# Sequence changes in a minibinder against DprA

The target was DNA-processing protein DprA.

Target sequence: MPAPQRTAALTGSRDSTSYGAAVTAEMAHGLARRGICVISGLAYGIDAHAHRGALAGSAGTGPATIAVAAGGLDRVYPSGNADLAAAIKTTGLIVSEQPIGTAPTRARFLDRNRIIAALAGVTCVVEARWRSGALNTAHHAETISRHVAAVPGSVHSANSAGCHRLLKVDSPSLRFRLK

Starting minibinder: MSEEQKQLVEAALDVIESLRKSFGEEKPPRIPVLSMDDDGNALLSLRRGNEVRRAYVKKGEDIRKAMKELMR

The two are predicted to dock like this:
């Protein structure tokens, strides 16, 4: 397991835009090229783009990316990410608090987010709707005094509303101000 | 990717690097708040105590340089 200062979490919407996908992949690639392990949750959308970007940028020792699962490691979820999960296992890690046989649930996805925050020295939300689960990860990071960053988008985009919400909170972490 | 998006990514990577390097410090660094208009121009704002420092960066200009200057 890499030390937190050698890691960054990228998290966000399961229904990413082309903007979010491109930004996430490029950020993850850049982090991995710098030897920084990319932490995410193996969900559709931003998580998947983060893992793929990190795998593409891998250049150092240790895992390029770590996926944190909400269920047992015998259960790939979502099933549409089975090929991604296999790719992560080659040069990265998949980890879980849950024993073999445990099914993921909504509550377990939310509980899992504290592990993402705990593994990461910095948590960055790339795209999030107003009530996104990715904001839960950011809140966990804040409660354990880890830095939170958010990527701004168009003020008209619903997929950036959660990021703009984080950016409006008076926090010592990185903030982007809405126009 | 547009040039504005490339600059955003580079700025985000610089921010993440700064935050990673400050890991374990009692007081985290103050990082500028960035907002962008529809034309690609950026406004950077940094609060230091009661003062707010601002930099306006026109489309195509170097956001990373402006961020570093504000943080000085």
């Amino acid at each position: 397991m890499p030390a937190p200062q050698r890691t960054a979490a990228l998290t966000g919407s399961r229904d990413s835009t082309s903007y979010g996908a491109a930004v996430t992949a490029e950020m993850a690639h850049g982090l991995a090229r710098r030897g920084i392990c990319v932490i995410s949750g193996l969900a559709y959308g931003i998580d998947a783009h983060a893992h793929r970007g990190a795998l593409a940028g891998s250049a150092g020792t240790g895992p390029a990316t770590i996926a944190v699962a909400a269920g047992g490691l015998d259960r790939v979820y979502p099933s549409g990410n089975a090929d991604l999960a296999a790719a992560i296992k080659t040069t990265g890690l998949i980890v879980s608090e849950q024993p073999i046989g445990t099914a993921p649930t909504r509550a377990r996805f939310l509980d899992r987010n504290r592990i993402i925050a705990a593994l990461a020295g910095v948590t960055c939300v790339v795209e999030a709707r107003w009530r996104s689960g990715a904001l839960n990860t950011a809140h966990h990071a804040e409660t354990i005094s880890r830095h939170v960053a958010a990527v701004p988008g168009s003020v008209h985009s619903a997929n950036s509303a959660g990021c703009h919400r984080l950016l409006k909170v008076d926090s010592p972490s990185l903030r982007f101000r809405l126009k | 990717m547009s040039e504005e998006q490339k600059q955003l990514v580079e700025a985000a990577l610089d921010v993440i690097e700064s935050l990673r390097k400050s890991f374990g410090e009692e007081k985290p660094p103050r990082i500028p708040v960035l907002s962008m208009d529809d034309d690609g121009n950026a406004l950077l704002s940094l609060r230091r105590g009661n003062e707010v420092r601002r930099a306006y960066v026109k489309k195509g200009e170097d956001i990373r340089k402006a961020m570093k200057e504000l943080m000085r």

All structures and effects on binding described here were predicted by computation, not measured.

## Phe23 to Ile

Predicted affinity increased over the starting design, and this candidate became the template for further changes. In a binder loop, Phe23 had rested against target Pro4, Gln5, Gly121 and Arg146; isoleucine kept only Gln5 and Gly121. The smaller side chain may have fitted more easily, but the contacts did not explain the gain.

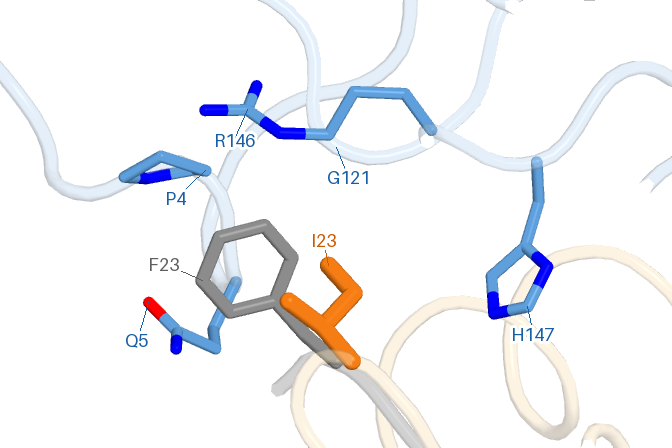
Phe23 to Ile (old side chain gray, new orange), with target Pro4, Gln5, Gly121 and Arg146 in blue. Only one of the repeated predictions is pictured each time, with dashes for its possible hydrogen bonds; a bond that most other predictions lack is treated as absent in the text.

## Val9 to Phe, Ile16 to His, Arg20 to Met

Together these changes sharply decreased predicted affinity, and the binder could not be placed reliably. On the template's first helix, Val9 had touched target Val23, Glu26 and Met27, Ile16 had met Leu31 and Cys124, and Arg20 had hydrogen-bonded to the target's Gln5 backbone. Crowding, buried polarity or the missing hydrogen bond could each have contributed.

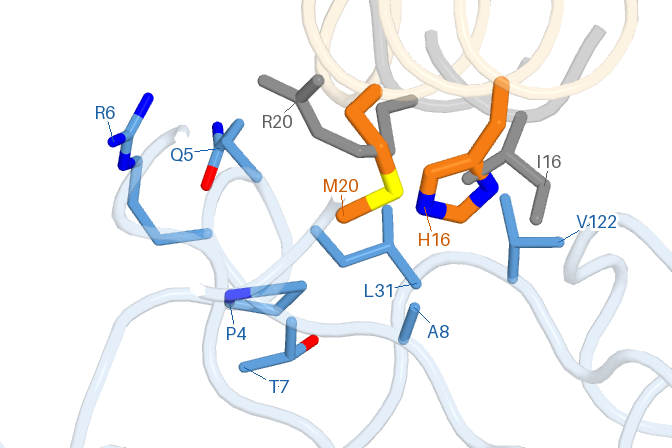
Arg20 to Met and Ile16 to His, with target Gln5, Arg6, Leu31 and Val122.

## Leu8 to Met, Ala12 to Leu, Val15 to Leu

A large decrease in predicted affinity followed, with no dependable binding mode. Binder Leu8 had lain against target Tyr19, Ala12 against Met27 and Phe176, and Val15 against Phe176. This helix face may have lacked room for longer side chains.

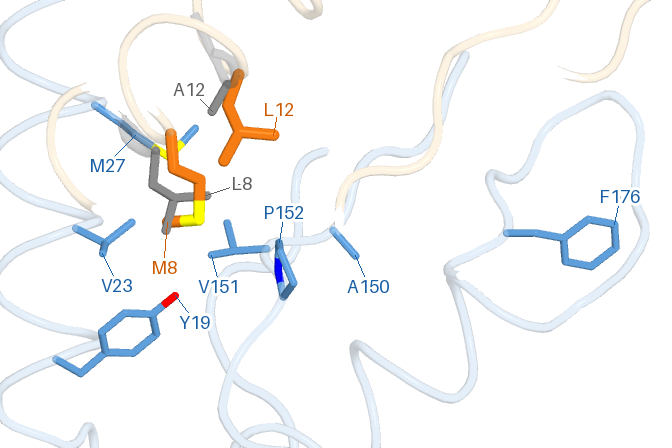
Leu8 to Met and Ala12 to Leu, with target Tyr19, Met27 and Phe176.

## Met1 to Val, Leu13 to Glu, Met36 to Trp

Predicted affinity decreased greatly, leaving the binder's position uncertain. Binder Met1 had touched target Ala22 and Glu26, while Met36 had no stable partner. Binder Leu13 had covered target Met27, Leu31 and Arg34, so partly burying a carboxylate there was a plausible cost, despite the nearby arginine.

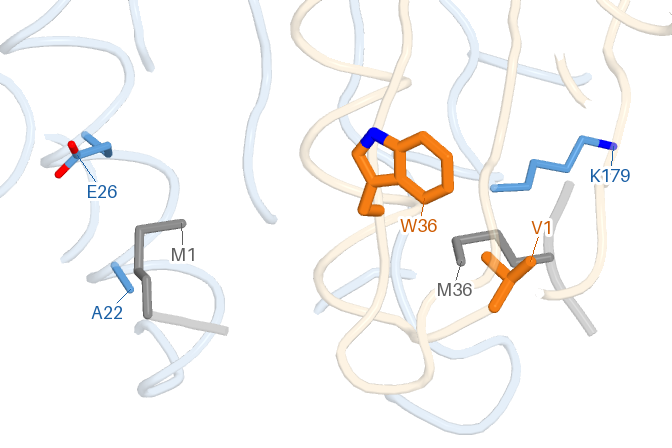
Met36 to Trp and Met1 to Val, overlaid on the template's pose, with target Ala22, Glu26 and Lys179.

## Leu13 to Ile, Pro32 to Ala, Asn50 to Lys

This candidate showed a large increase in predicted affinity and became the template. The binder shifted, and where its Pro32 had only grazed target Arg177, Ala32 formed backbone hydrogen bonds with target Val148 and Ala150. Proline lacks an amide hydrogen, so replacing it probably allowed this strand pairing, although the change was not tested alone. Binder Ile13 kept target Met27 and Arg34 and exchanged Leu31 for Gly30; position 50 made no lasting contact before or after.

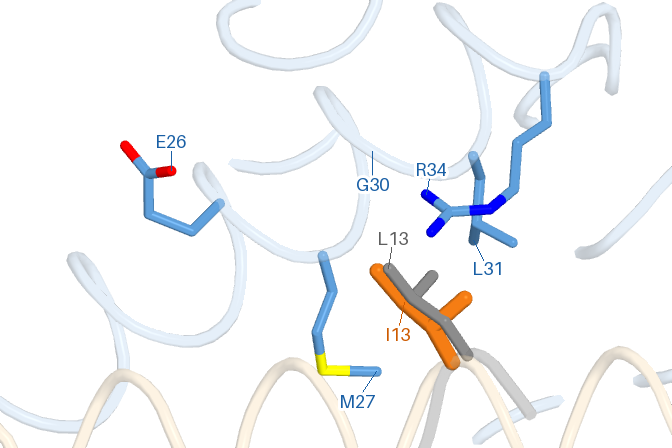
Leu13 to Ile, with target Met27, Gly30, Leu31 and Arg34.

## Ser2 to Thr, Val15 to Ala, Tyr56 to Phe

Against the new template, predicted affinity decreased steeply, and no reliable complex emerged. Binder Ser2 had lacked a steady partner, and Val15 and Tyr56 had merely brushed target Ala149 and Leu178, respectively. These contacts did not explain the loss.

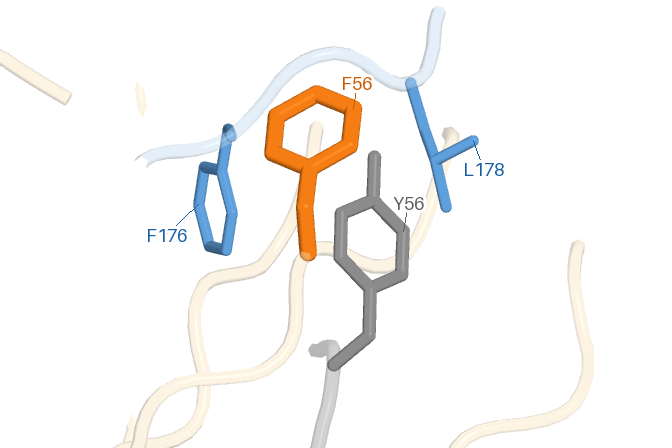
Tyr56 to Phe, overlaid on the template's pose, with target Phe176 and Leu178.

## Arg20 to Tyr, Asp37 to Glu, Asp39 to Gln

These changes greatly decreased predicted affinity. Binder Tyr20 replaced arginine's hydrogen bond to target Gln5 with bonds to Thr7 and Gly121, but the binder moved and its Leu8 left target Tyr19, Val23 and Val151. Binder positions 37 and 39 lost their marginal contacts. The new bonds may have come at the expense of the overall fit.

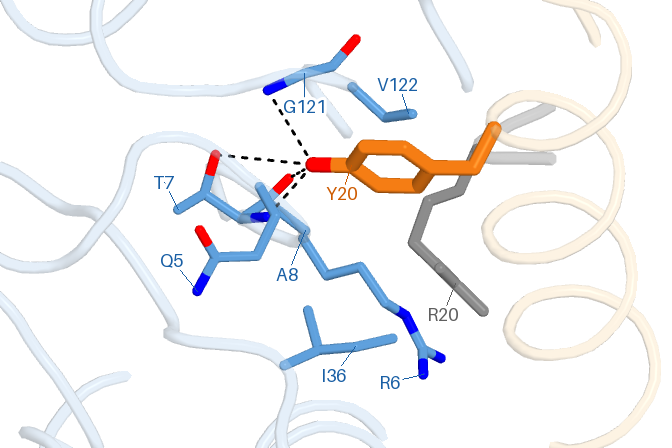
Arg20 to Tyr, with target Gln5, Thr7 and Gly121.

## Leu8 to Asn, Leu19 to Ala, Ala32 to Ser

The decrease in predicted affinity was large, and the binding mode was unresolved. Binder Leu8 had contacted target Tyr19, Val23 and Val151, and Leu19 had met Val122, His147 and Ala149. Lost hydrophobic packing was a likely cause, since serine could in principle retain the backbone bonds of binder Ala32.

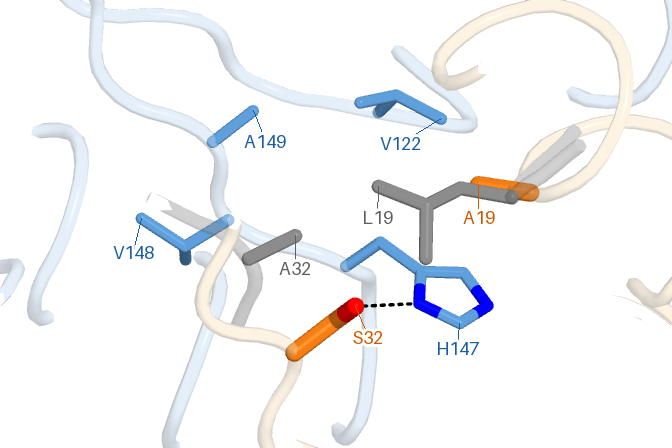
Leu19 to Ala and Ala32 to Ser, with target Val122, His147, Val148 and Ala149.

## Arg30 to Glu, Ile31 to His, Leu34 to Tyr

Predicted affinity decreased sharply. The backbone bonds to target His147, Val148 and Ala150 survived, but binder His31 lacked isoleucine's contact with target Leu166, and binder Leu8 lost its packing. Strand pairing alone was apparently insufficient.

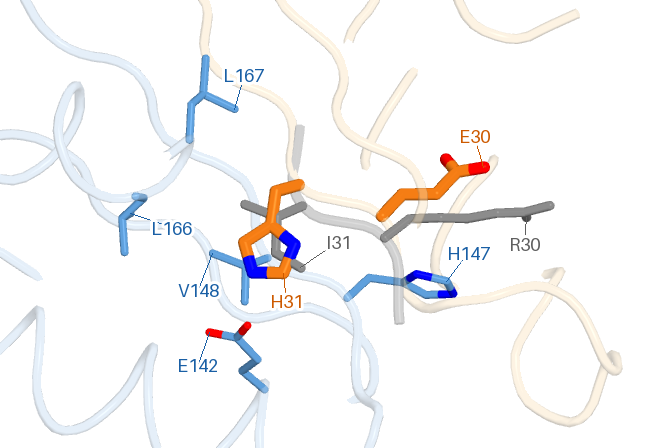
Ile31 to His and Arg30 to Glu, with target Glu142, His147, Val148 and Leu166.

## Glu17 to Leu

Predicted affinity was essentially unchanged, and the template was kept. Binder Glu17 had skimmed target Leu31, Arg34 and Ile36, whereas leucine settled against Arg34 and Ile36. Extra nonpolar contact here seemed to offer little.

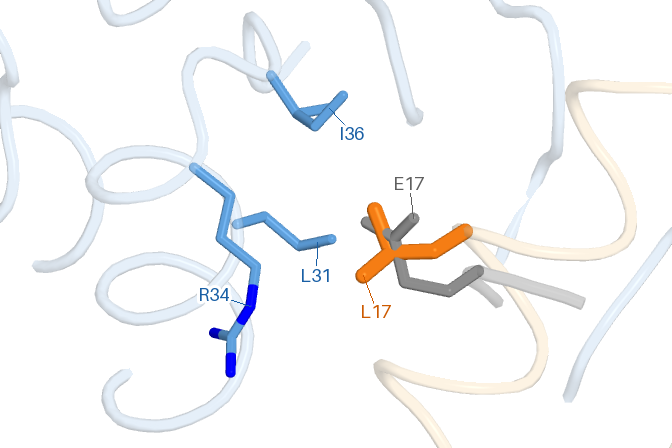
Glu17 to Leu, with target Leu31, Arg34 and Ile36.

## Leu8 to Phe, Arg20 to Lys, Val33 to Ile

This combination decreased predicted affinity. Binder Phe8 kept leucine's partners, and Ile33 added target Cys163. Binder Lys20 still bonded to the target's Gln5 backbone, but lay against Val122 instead of Gln5 and Ile36. Arginine's broader end group may have fitted better, though no change was isolated.

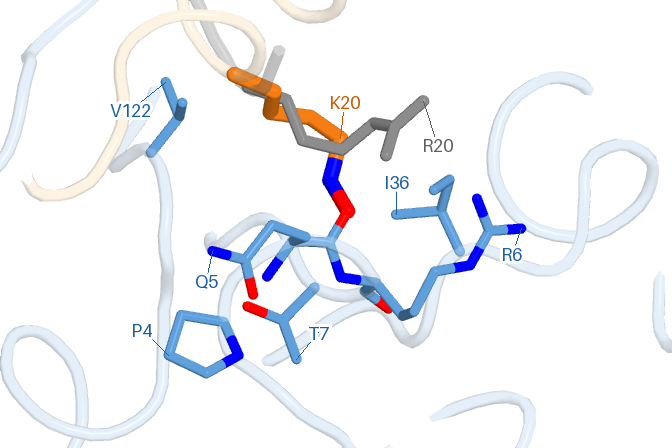
Arg20 to Lys, with target Gln5, Ile36 and Val122.

## Ile16 to Glu, Arg30 to Tyr, Ile31 to Leu

Predicted affinity decreased greatly, and no trustworthy placement was found. Binder Ile16 had sat among target Leu31, Val122 and Cys124, a nonpolar patch probably ill suited to a charge. The other changes may have disturbed the binder segment running along target His147 and Val148.

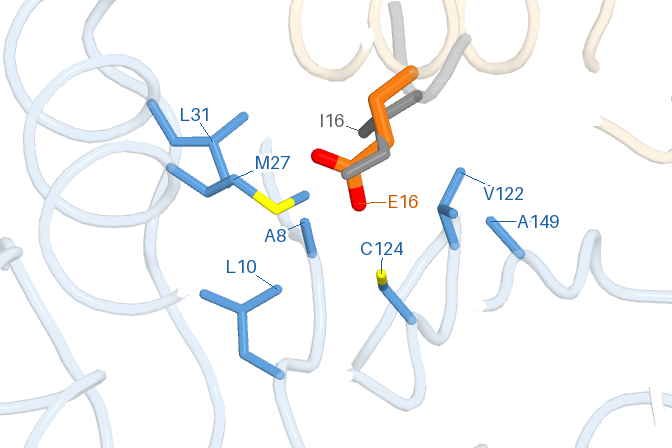
Ile16 to Glu, with target Leu31, Val122 and Cys124.

## Glu17 to Asp, Arg30 to Ile, Asp37 to Asn

An increase in predicted affinity made this candidate the template. Binder Asp17 formed a salt bridge with target Arg34, which the longer glutamate had hardly engaged. Binder Ile30 preserved the backbone bonds to target His147 and Val148, and Asn37 had no steady partner. Elsewhere, binder Ser22 gained a backbone bond to target His147, while binder Leu8 lost its packing. The salt bridge may have helped, but its share could not be separated.

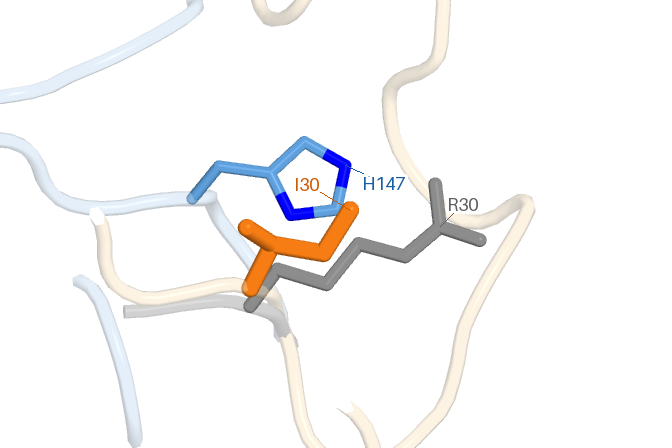
Arg30 to Ile, with target His147.

## Ile13 to Ala, Leu19 to Tyr, Arg54 to Met

These changes brought a large decrease in predicted affinity and no well-defined complex. Alanine probably gave up much of binder Ile13's contact with target Met27, Gly30 and Arg34, and tyrosine may have crowded Leu19's site at target Val122 and His147. Binder Arg54 had only grazed target Leu167.

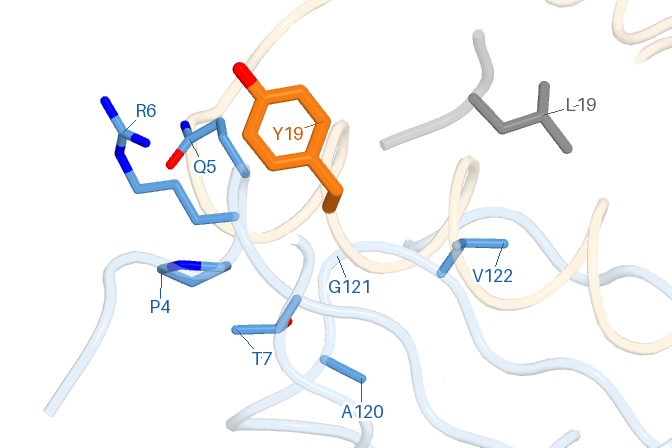
Leu19 to Tyr, overlaid on the template's pose, with target Gln5, Gly121 and Val122.

## Ile16 to Trp, Arg20 to Pro, Leu34 to Met

Predicted affinity decreased steeply. The binder shifted, its Trp16 reaching target Gln5 through Ala8 and leaving Leu31 and Cys124. Binder Pro20 lost the bond to target Gln5 and may have distorted the helix, while Met34 stayed paired with target Ala150.

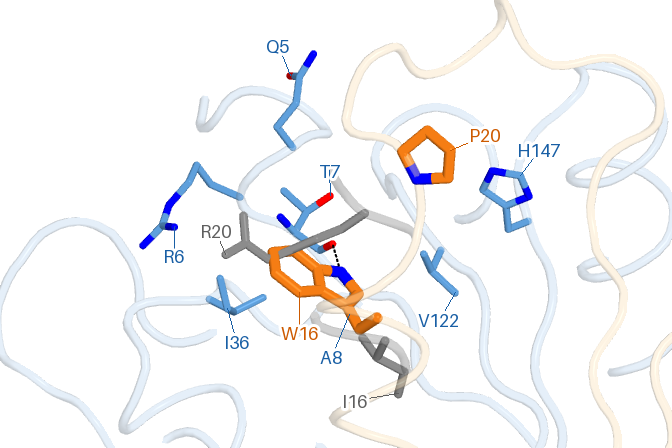
Ile16 to Trp and Arg20 to Pro, with target Gln5, Thr7, Ile36 and Val122.

## Met1 to Tyr

This single change decreased predicted affinity. Tyrosine at the binder's N-terminus touched target Ala22 and Glu26, as methionine had, so the contacts offered no clear reason.

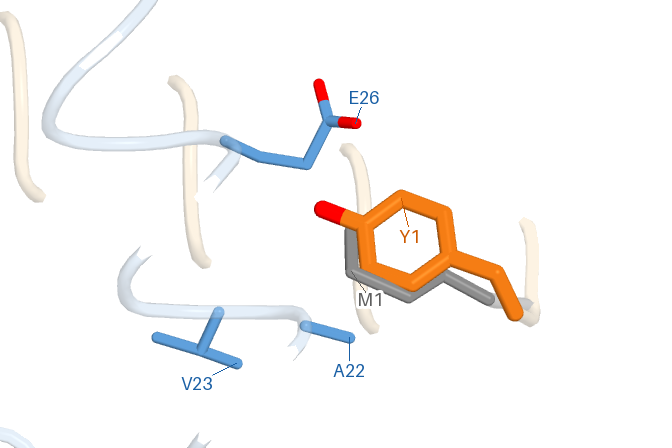
Met1 to Tyr, with target Ala22, Val23 and Glu26.

## Arg47 to His

Predicted affinity stayed about level, and the change was not adopted. This binder strand position traded a salt bridge with target Glu142 for packing against Leu167, suggesting that the bridge was replaceable.

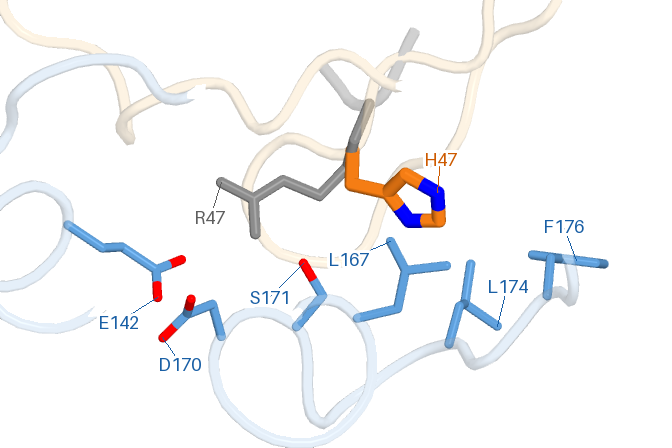
Arg47 to His, with target Glu142 and Leu167.

## The combined changes

The best design carried Leu13 to Ile, Glu17 to Asp, Phe23 to Ile, Arg30 to Ile, Pro32 to Ala, Asp37 to Asn and Asn50 to Lys. Its predicted affinity was greatly increased over the start, and its interface was modelled with confidence.

Final sequence: MSEEQKQLVEAAIDVIDSLRKSIGEEKPPIIAVLSMNDDGNALLSLRRGKEVRRAYVKKGEDIRKAMKELMR

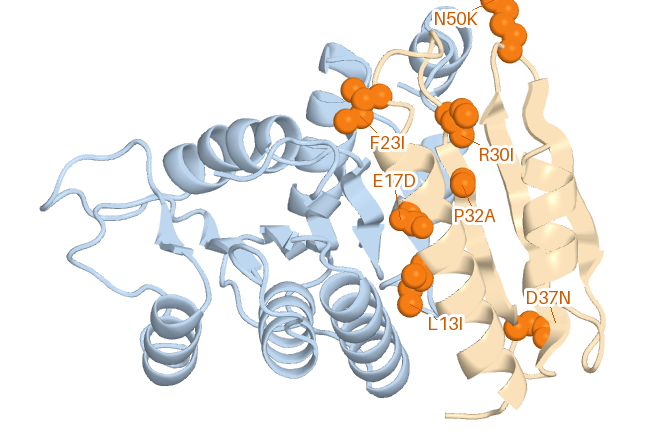
The final complex, with the target pale blue, the binder pale orange and changed side chains as orange spheres.

The predictions favored a binder that combined a nonpolar helix face with a paired strand. On the helix, binder Val9, Ala12, Ile13, Ile16 and Leu19 supplied small to medium aliphatic side chains for the surface around target Met27, Leu31 and Val122. Acidic binder residues 10, 14 and 17 bridged to target Arg34, and binder Arg20 bonded to the target's Gln5 backbone. Single changes favored isoleucine over phenylalanine at binder position 23, and methionine over tyrosine at position 1.

Binder residues 30, 32 and 34 paired through their backbones with target Val148 and Ala150, with hydrophobic Ile31 and Val33 between them. The predictions argued against proline at binder position 32, polar or charged residues at 13, 16 and 31, large size changes along the helix face, and replacing Arg20, although each of these inferences rested on candidates with several changes.